Shaping a minibinder against a tissue inhibitor of metalloproteinase

The target, a tissue inhibitor of metalloproteinase from Flavobacteriaceae: MKNAILILTLFFSIGSYACDCDGILTIEKAFKHSEKVFTGKIISIDPYNSKVYENGDETIEEYSNVKVKIEITNSFKGNSKKIIEIITGIGGGDCGYDFILGEEYLIFAYDNGIYTEKNDGIMETTICDGNGKMSDRKEWMNYLKKLK

The starting binder, 93 residues long: SPELEELAEHLYEAAEEILGKDYDFGTSIREYIDDDGNDMVEIKLPLQLKKNPSNPKMEKLTKKMPSSLSIDEKKAIITESVKTIRSKADASQ

The two are predicted to dock like this:
Amino acid sequence: MKNAILILTLFFSIGSYACDCDGILTIEKAFKHSEKVFTGKIISIDPYNSKVYENGDETIEEYSNVKVKIEITNSFKGNSKKIIEIITGIGGGDCGYDFILGEEYLIFAYDNGIYTEKNDGIMETTICDGNGKMSDRKEWMNYLKKLK
Amino acid sequence: SPELEELAEHLYEAAEEILGKDYDFGTSIREYIDDDGNDMVEIKLPLQLKKNPSNPKMEKLTKKMPSSLSIDEKKAIITESVKTIRSKADASQ
Repeated sequence: MKNAILILTLFFSIGSYACDCDGILTIEKAFKHSEKVFTGKIISIDPYNSKVYENGDETIEEYSNVKVKIEITNSFKGNSKKIIEIITGIGGGDCGYDFILGEEYLIFAYDNGIYTEKNDGIMETTICDGNGKMSDRKEWMNYLKKLK
Repeated sequence: SPELEELAEHLYEAAEEILGKDYDFGTSIREYIDDDGNDMVEIKLPLQLKKNPSNPKMEKLTKKMPSSLSIDEKKAIITESVKTIRSKADASQ
């Protein structure tokens, strides 16, 4: 009956469902693969396609994807708008990128159909697409500026 | 406010006790005035299973209650709400 404690050998950390990315990603590969490449500040992260259960003053939302609204600061590929929305996963096994509200990132997005229907015009991104905080992408930014 | 801080602490403690072994969670609490002028308290409690499955899901509870309730009544509602989202999340796994 106490076998969960015995499964201390299990160490709960062993059965991780981490996202596996294919190979080492270079700036050249990330740029070529993407439909949009830009920097921007995260202004909201909201549930996408949630199921909503309401009971009086109680609401429960169930969702597997998020819609990330970004105020673009610089664009390197694709049409630029001042605000763009992209879809990503929750994280872990669905390869979602863990954006932090109010922070600025270099972002690579394309209509891959991982989270939505392929070719629906909705831009998506994953942990495998080259996204990074501005502090972690200094060399990639230098490369992108040279292309202009 | 001292009362809101006490409710926030209760929310966190209840969530840690009821959810913390199996779920990652966040907590927030605020006071506001609704469209009818009533003083209200709102809690939000997003949670996700600690073990990351290949198709993870988020559950997020929002609960509203009148500020005019006693502090003990508000604490009881908060605890019940944490139990409710736990049950919903367990059923979704």

The binder's third strand pairs with the target's acidic stretch from D57 to Y63. Its second helix reaches target Y53, I60 and E62, while the start of the strand and the preceding loop meet target Y17 and the I90 to D94 loop. All structures and effects on binding here are computed, not measured. Each step makes replacements in the binder and is compared with the incumbent, the best design so far.

What happens with P56→K and L61→I? Binder P56 rests against target I90 and D94, with a backbone hydrogen bond to target S64, and binder L61 lies on target E58 and I60. The pair is predicted to destabilize the complex greatly. No reliable binding arrangement emerges, so contacts cannot tell us which replacement is responsible.

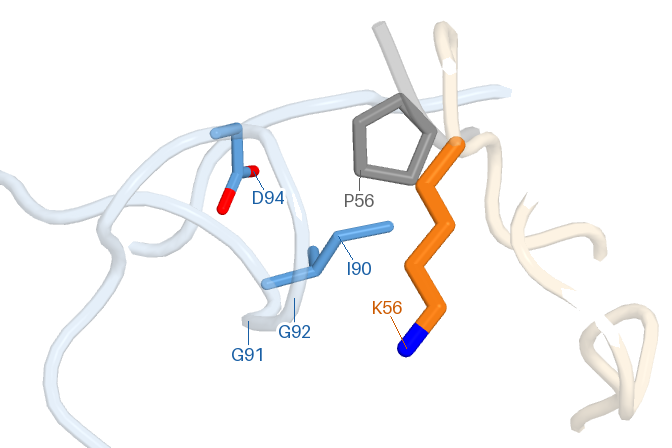
P56→K near target I90, G91, G92 and D94, with the old side chain gray, the new one orange and target residues blue. The close-ups each come from a single predicted structure, whose polar contacts are dashed; a bond that most other predictions lack is treated as absent in the text.

How do P53→S, E59→D and K63→A fare? Binder P53 grazes target Y17 and G93, binder E59 sits against the like-charged target E62, and binder K63 leans on target E58. The calculation strongly disfavors the set, and the binder's placement becomes uncertain. Aspartate keeps the negative charge and alanine offers little packing surface, but neither is established as the cause.

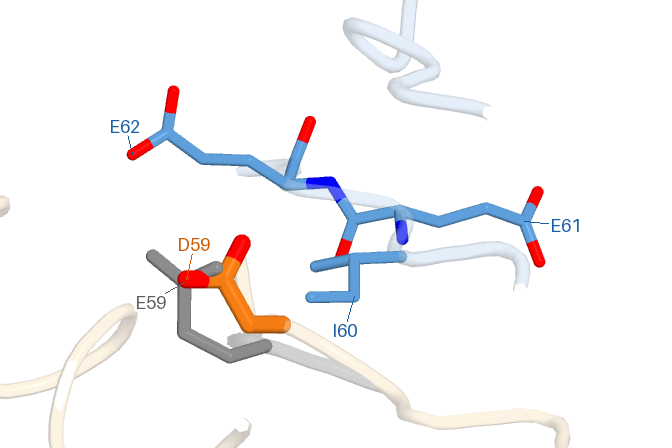
E59→D beside target I60, E61 and E62, with the variant overlaid on the earlier design's pose.

What about P53→D, P56→V and E59→H? The two prolines face the target's loops, and binder E59 faces target E62. Predicted stability is about unchanged. The binder shifts, its V56 keeps the backbone bond to target S64, and its H59 hydrogen-bonds to target E62. Binder K60 gains contact with target P47, but binder K88 loses its salt bridge to target E62, so gains and losses may cancel.

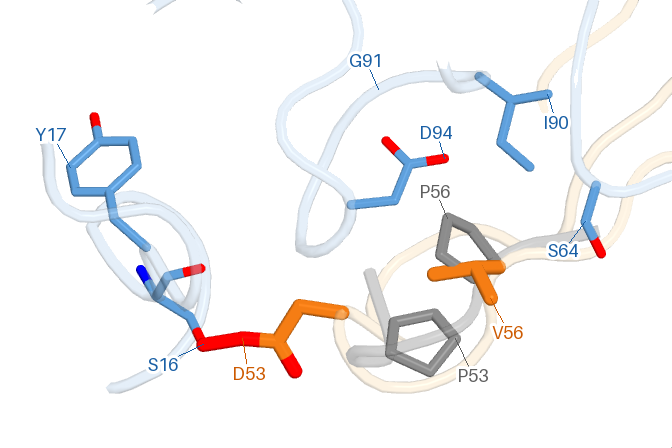
P56→V and P53→D among target S16, Y17, S64, I90, G91 and D94.

What follows from P56→W, L61→K and T84→H? Binder P56 touches target I90 and D94, while binder L61 covers target E58 and I60, which binder T84 only brushes. A large destabilization is predicted, with no dependable structure to inspect. Tryptophan may crowd the loop, or lysine may suit nonpolar I60 poorly; both are guesses.

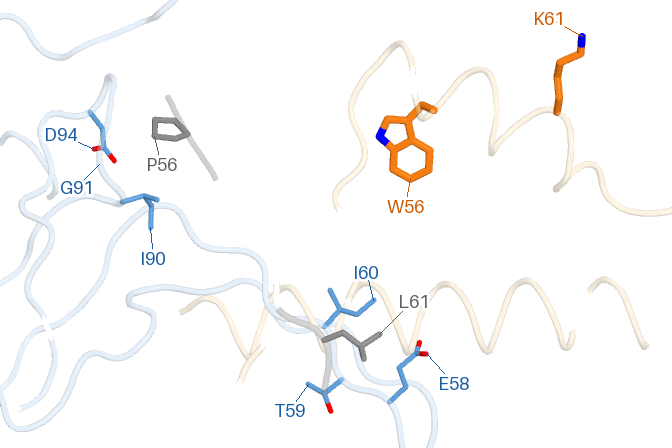
P56→W and L61→K near target E58, I60, I90 and D94, with the variant overlaid on the earlier design's pose.

What do P53→N, L61→I and K88→N do together? Binder P53 skims target Y17, and binder L61 meets target E58 and I60. Binder K88 lies along target Y53 and I60 and forms a salt bridge with target E62. This variant is disfavored by the calculation. Binder N53 and I61 keep their predecessors' contacts, but N88 has no lasting partner. As the binder shifts, its I85 and S92 also let go, outweighing new contacts from its K60 and K63. Asparagine is probably too short to hold the helix against the target.

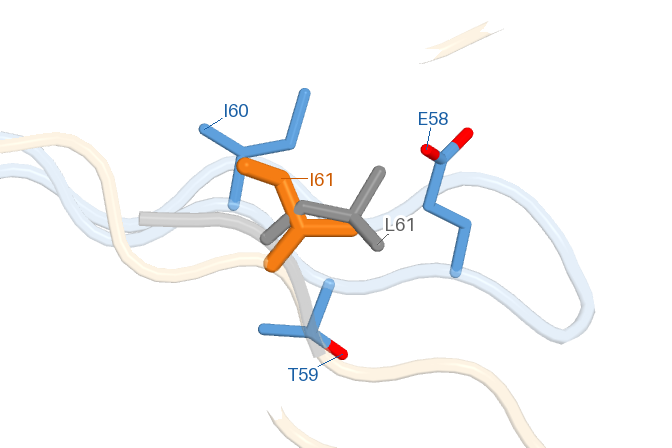
L61→I beside target E58, T59 and I60.

How does the complex respond to N52→D, S54→A and P56→V? Binder N52 touches target G92, binder S54 lightly meets target Y17, G93 and D94, and binder P56 lies on target I90 and D94. The calculation sees little difference. Binder D52 and A54 make no persistent contact, and V56 packs only against target D94. The lost loop contacts seem to contribute little.

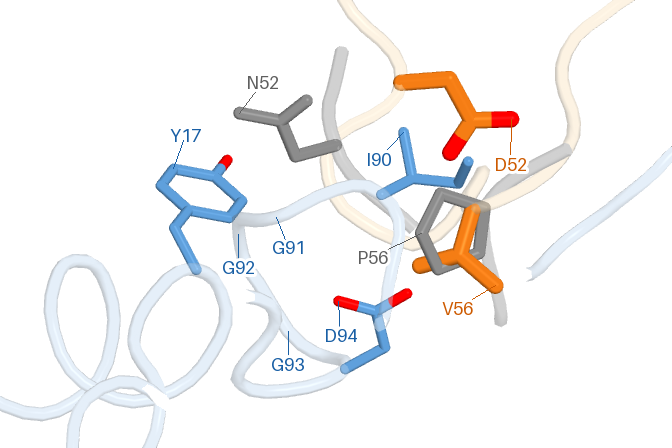
P56→V and N52→D near target Y17 and I90 through D94.

What comes of E59→R and K63→V? Binder E59 is next to target E62, and binder K63 rests on target E58. The variant is neither favored nor disfavored by the calculation. Binder R59 forms a salt bridge with target E62, but binder K88 and S92 lose their bonds to that same residue, suggesting that it simply trades partners. Binder V63 makes only glancing contact, while binder S81 and T84 now reach target E58.

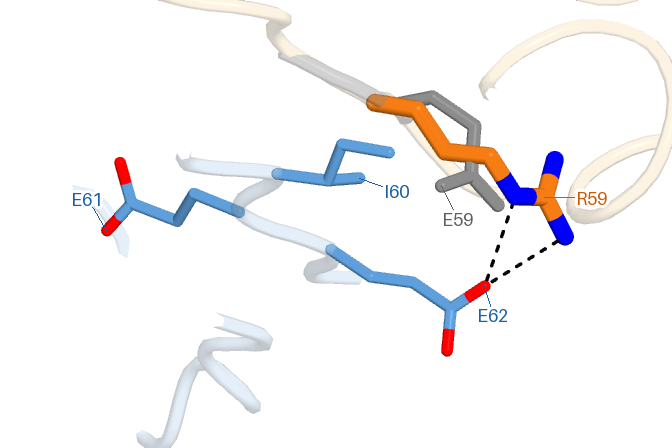
E59→R beside target I60, E61 and E62.

What is the effect of P46→K and E59→F? Binder P46 has no regular target partner, and binder E59 presses against target E62. The pair is predicted to stabilize the complex, and this design becomes the incumbent, carrying both replacements forward. Binder F59 packs against target E62, and binder K46 just reaches target Y63. Binder I85 loosens from target I60, and binder K88 and S92 lose their bonds to target E62. Removing a repulsion may help, but the variants with histidine or arginine at 59 gained nothing, so phenylalanine's nonpolar surface may matter too.

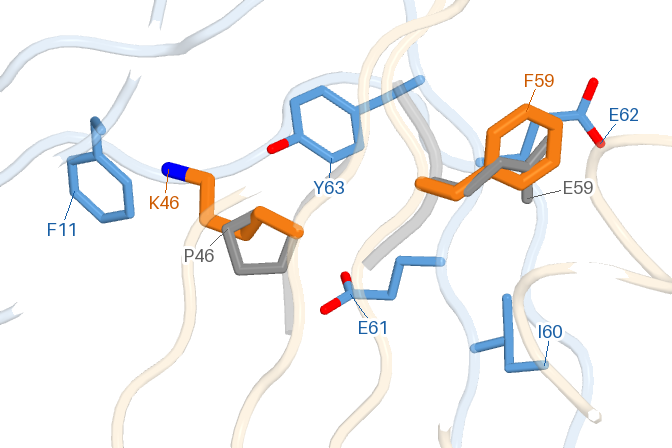
E59→F and P46→K near target F11, E62 and Y63, with the old binder overlaid on the new pose.

Where do S28→N and Y32→Q lead? Both sit in the binder's first strand, without sustained target contact. The predicted complex is about as stable as the incumbent. Binder N28 brushes target L6 and I7, and binder Q32 stays clear, so there is probably too little contact to matter.

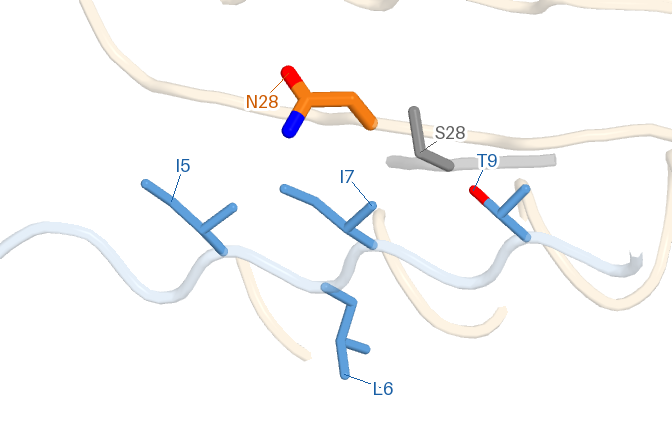
S28→N near target I5, L6, I7 and T9.

How does the calculation treat K57→F and L61→N? Binder K57 forms a salt bridge with target E62, and binder L61 packs against target E58 and I60. The pair is heavily disfavored. The binder adopts a different arrangement, in which its F57 hardly reaches target Y63, while its N61 keeps both neighbors and hydrogen-bonds to target E58. The lost charge pair, a polar group against I60, or both could explain the result.

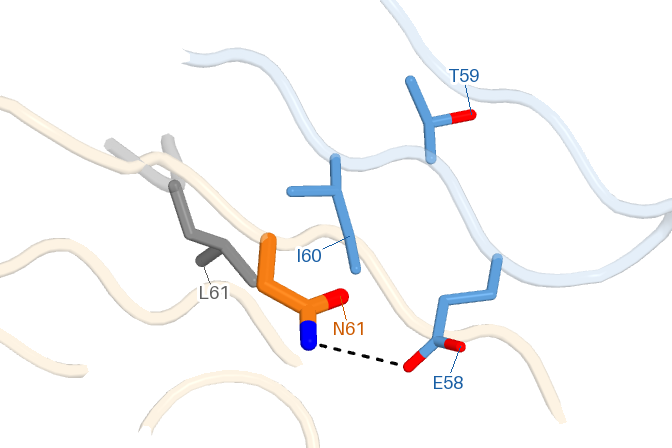
L61→N beside target E58, T59 and I60.

What happens with K63→L and K88→Q? Binder K63 touches target E58, and binder K88 lies across target Y53 and I60. Predicted stability holds roughly level. With a shift in position, binder L63 keeps the E58 contact, binder Q88 keeps its packing and hydrogen-bonds to target Y53, and binder I85 returns to target I60. Glutamine is longer than asparagine, which suggests that reach matters more than charge at 88.

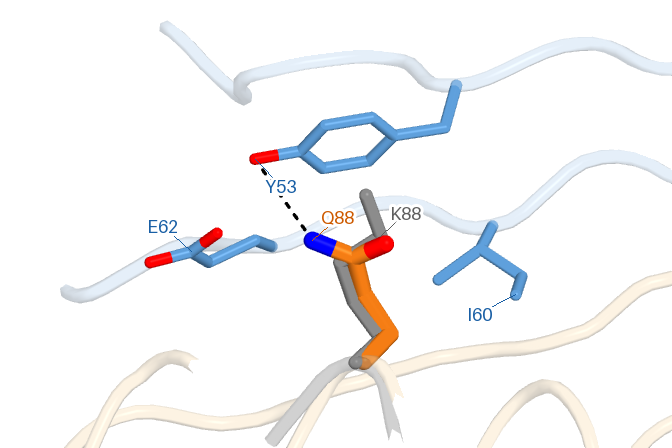
K88→Q beside target Y53, I60 and E62.

What about K63→R and I85→L? Binder K63 rests on target E58, and binder I85 has only slight contact with target I60. The calculation is essentially indifferent. Binder R63 spans target D57 and E58, while binder L85 falls out of contact. Arginine preserves the positive charge beside these acids, so it probably does much the same job as lysine.

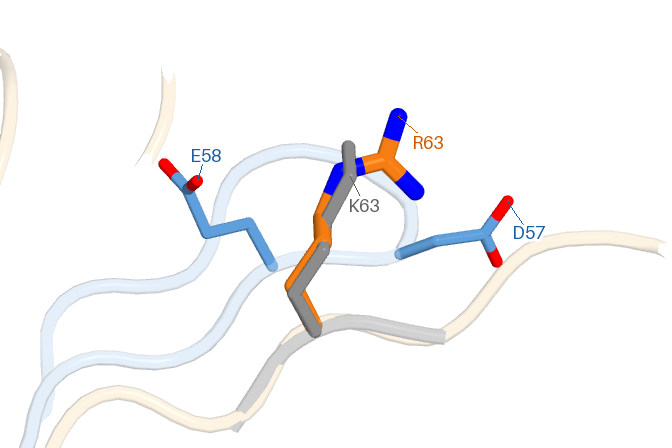
K63→R beside target D57 and E58.

How do F25→R, F59→M and L61→I fare? Binder F25 has no stable target contact, binder F59 lies on target E62, and binder L61 on target E58 and I60. No appreciable change in stability is predicted. The binder shifts: its R25 stays clear, M59 covers target I60 and E62, and I61 keeps leucine's partners. Binder K60 and S92 gain bonds to target E61 and E62, respectively. Similar nonpolar side chains seem acceptable here, so isoleucine at 61 may not be what hurt the earlier variants containing it.

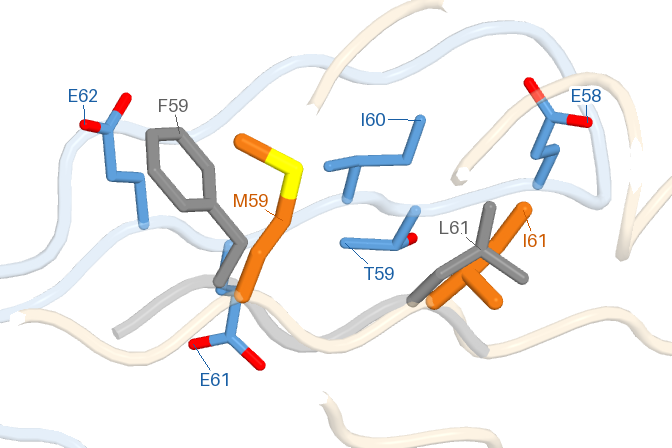
L61→I and F59→M along target E58 through E62.

What do G26→E and K46→P do? Binder G26 has no consistent target partner, and binder K46 grazes target Y63. The calculation rates the variant about equal to the incumbent. Neither new residue holds a contact, and in the shifted complex binder I85 takes over from binder L61 on target I60. Since restoring proline costs little, F59 probably supplied the earlier gain, although the accompanying G26→E prevents a clean test.

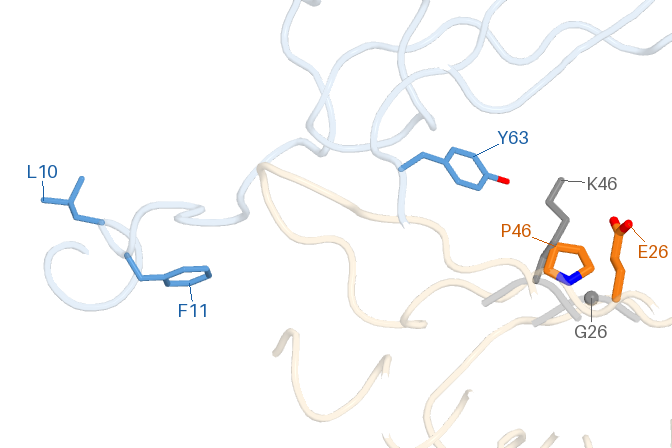
K46→P and G26→E near target L10, F11 and Y63.

What follows from P56→V, T62→R and K88→Y? Binder P56 meets target S64, I90 and D94, binder T62 pairs through its backbone with target T59, and binder K88 lies on target Y53 and I60. The set is predicted to stabilize the complex and becomes the incumbent. Binder V56 packs against target I90, G93 and D94, R62 keeps the backbone pairing and adds a salt bridge to target E61, and Y88 covers target Y53 and I60. The binder shifts, bringing its K46 onto target I90 and its L4 onto target L6, while its K64 loses a backbone bond to target D57. The new charge pair and aromatic packing are plausible contributors, but no replacement is isolated, and V56 appeared twice before without a gain.

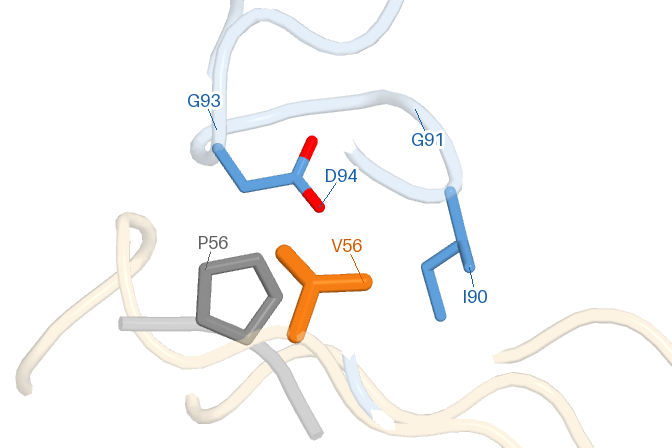
P56→V beside target I90, G91, G93 and D94.

The best design overall carries P46→K, P56→V, E59→F, T62→R and K88→Y, and is strongly favored over the start by the calculation: SPELEELAEHLYEAAEEILGKDYDFGTSIREYIDDDGNDMVEIKLKLQLKKNPSNVKMFKLRKKMPSSLSIDEKKAIITESVKTIRSYADASQ

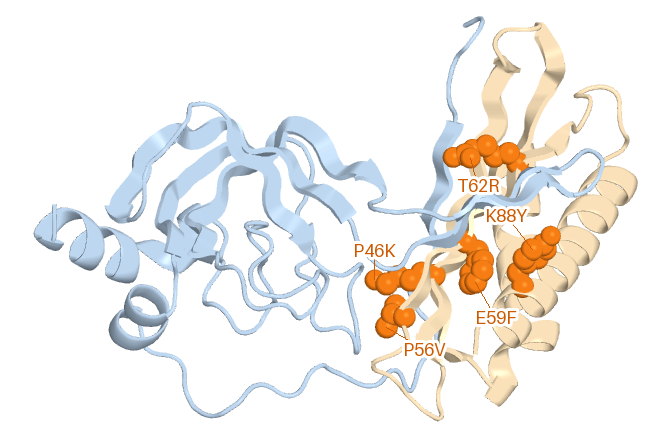
The whole final complex, with the target pale blue, the binder pale orange and side chains that differ from the start as orange spheres.

What does this target want from a binder? The predictions favor backbone pairing at two places: binder M58, K60 and R62 with target Y63, E61 and T59, and binder T27, I29 and E31 with target L10, L8 and L6. The binder's first helix also packs against those leucines.

Around the acidic strand, the favored pattern is positive side chains at binder 57 and 62, facing target E62 and E61, with nonpolar ones at 59 (phenylalanine or methionine) and 61 (leucine, or perhaps isoleucine). Binder 88 appears to need enough reach to cover target Y53 and I60, as tyrosine, lysine and glutamine have. Proline or valine suits 56, and 63 accepts several side chains, though lysine pairs with target D57 and E58 in the best design.

The predictions argue against an acid at binder 59, lysine or tryptophan at 56, phenylalanine at 57, lysine or asparagine at 61, alanine at 63 and asparagine at 88. Each was judged alongside other replacements, so these cautions remain inferences.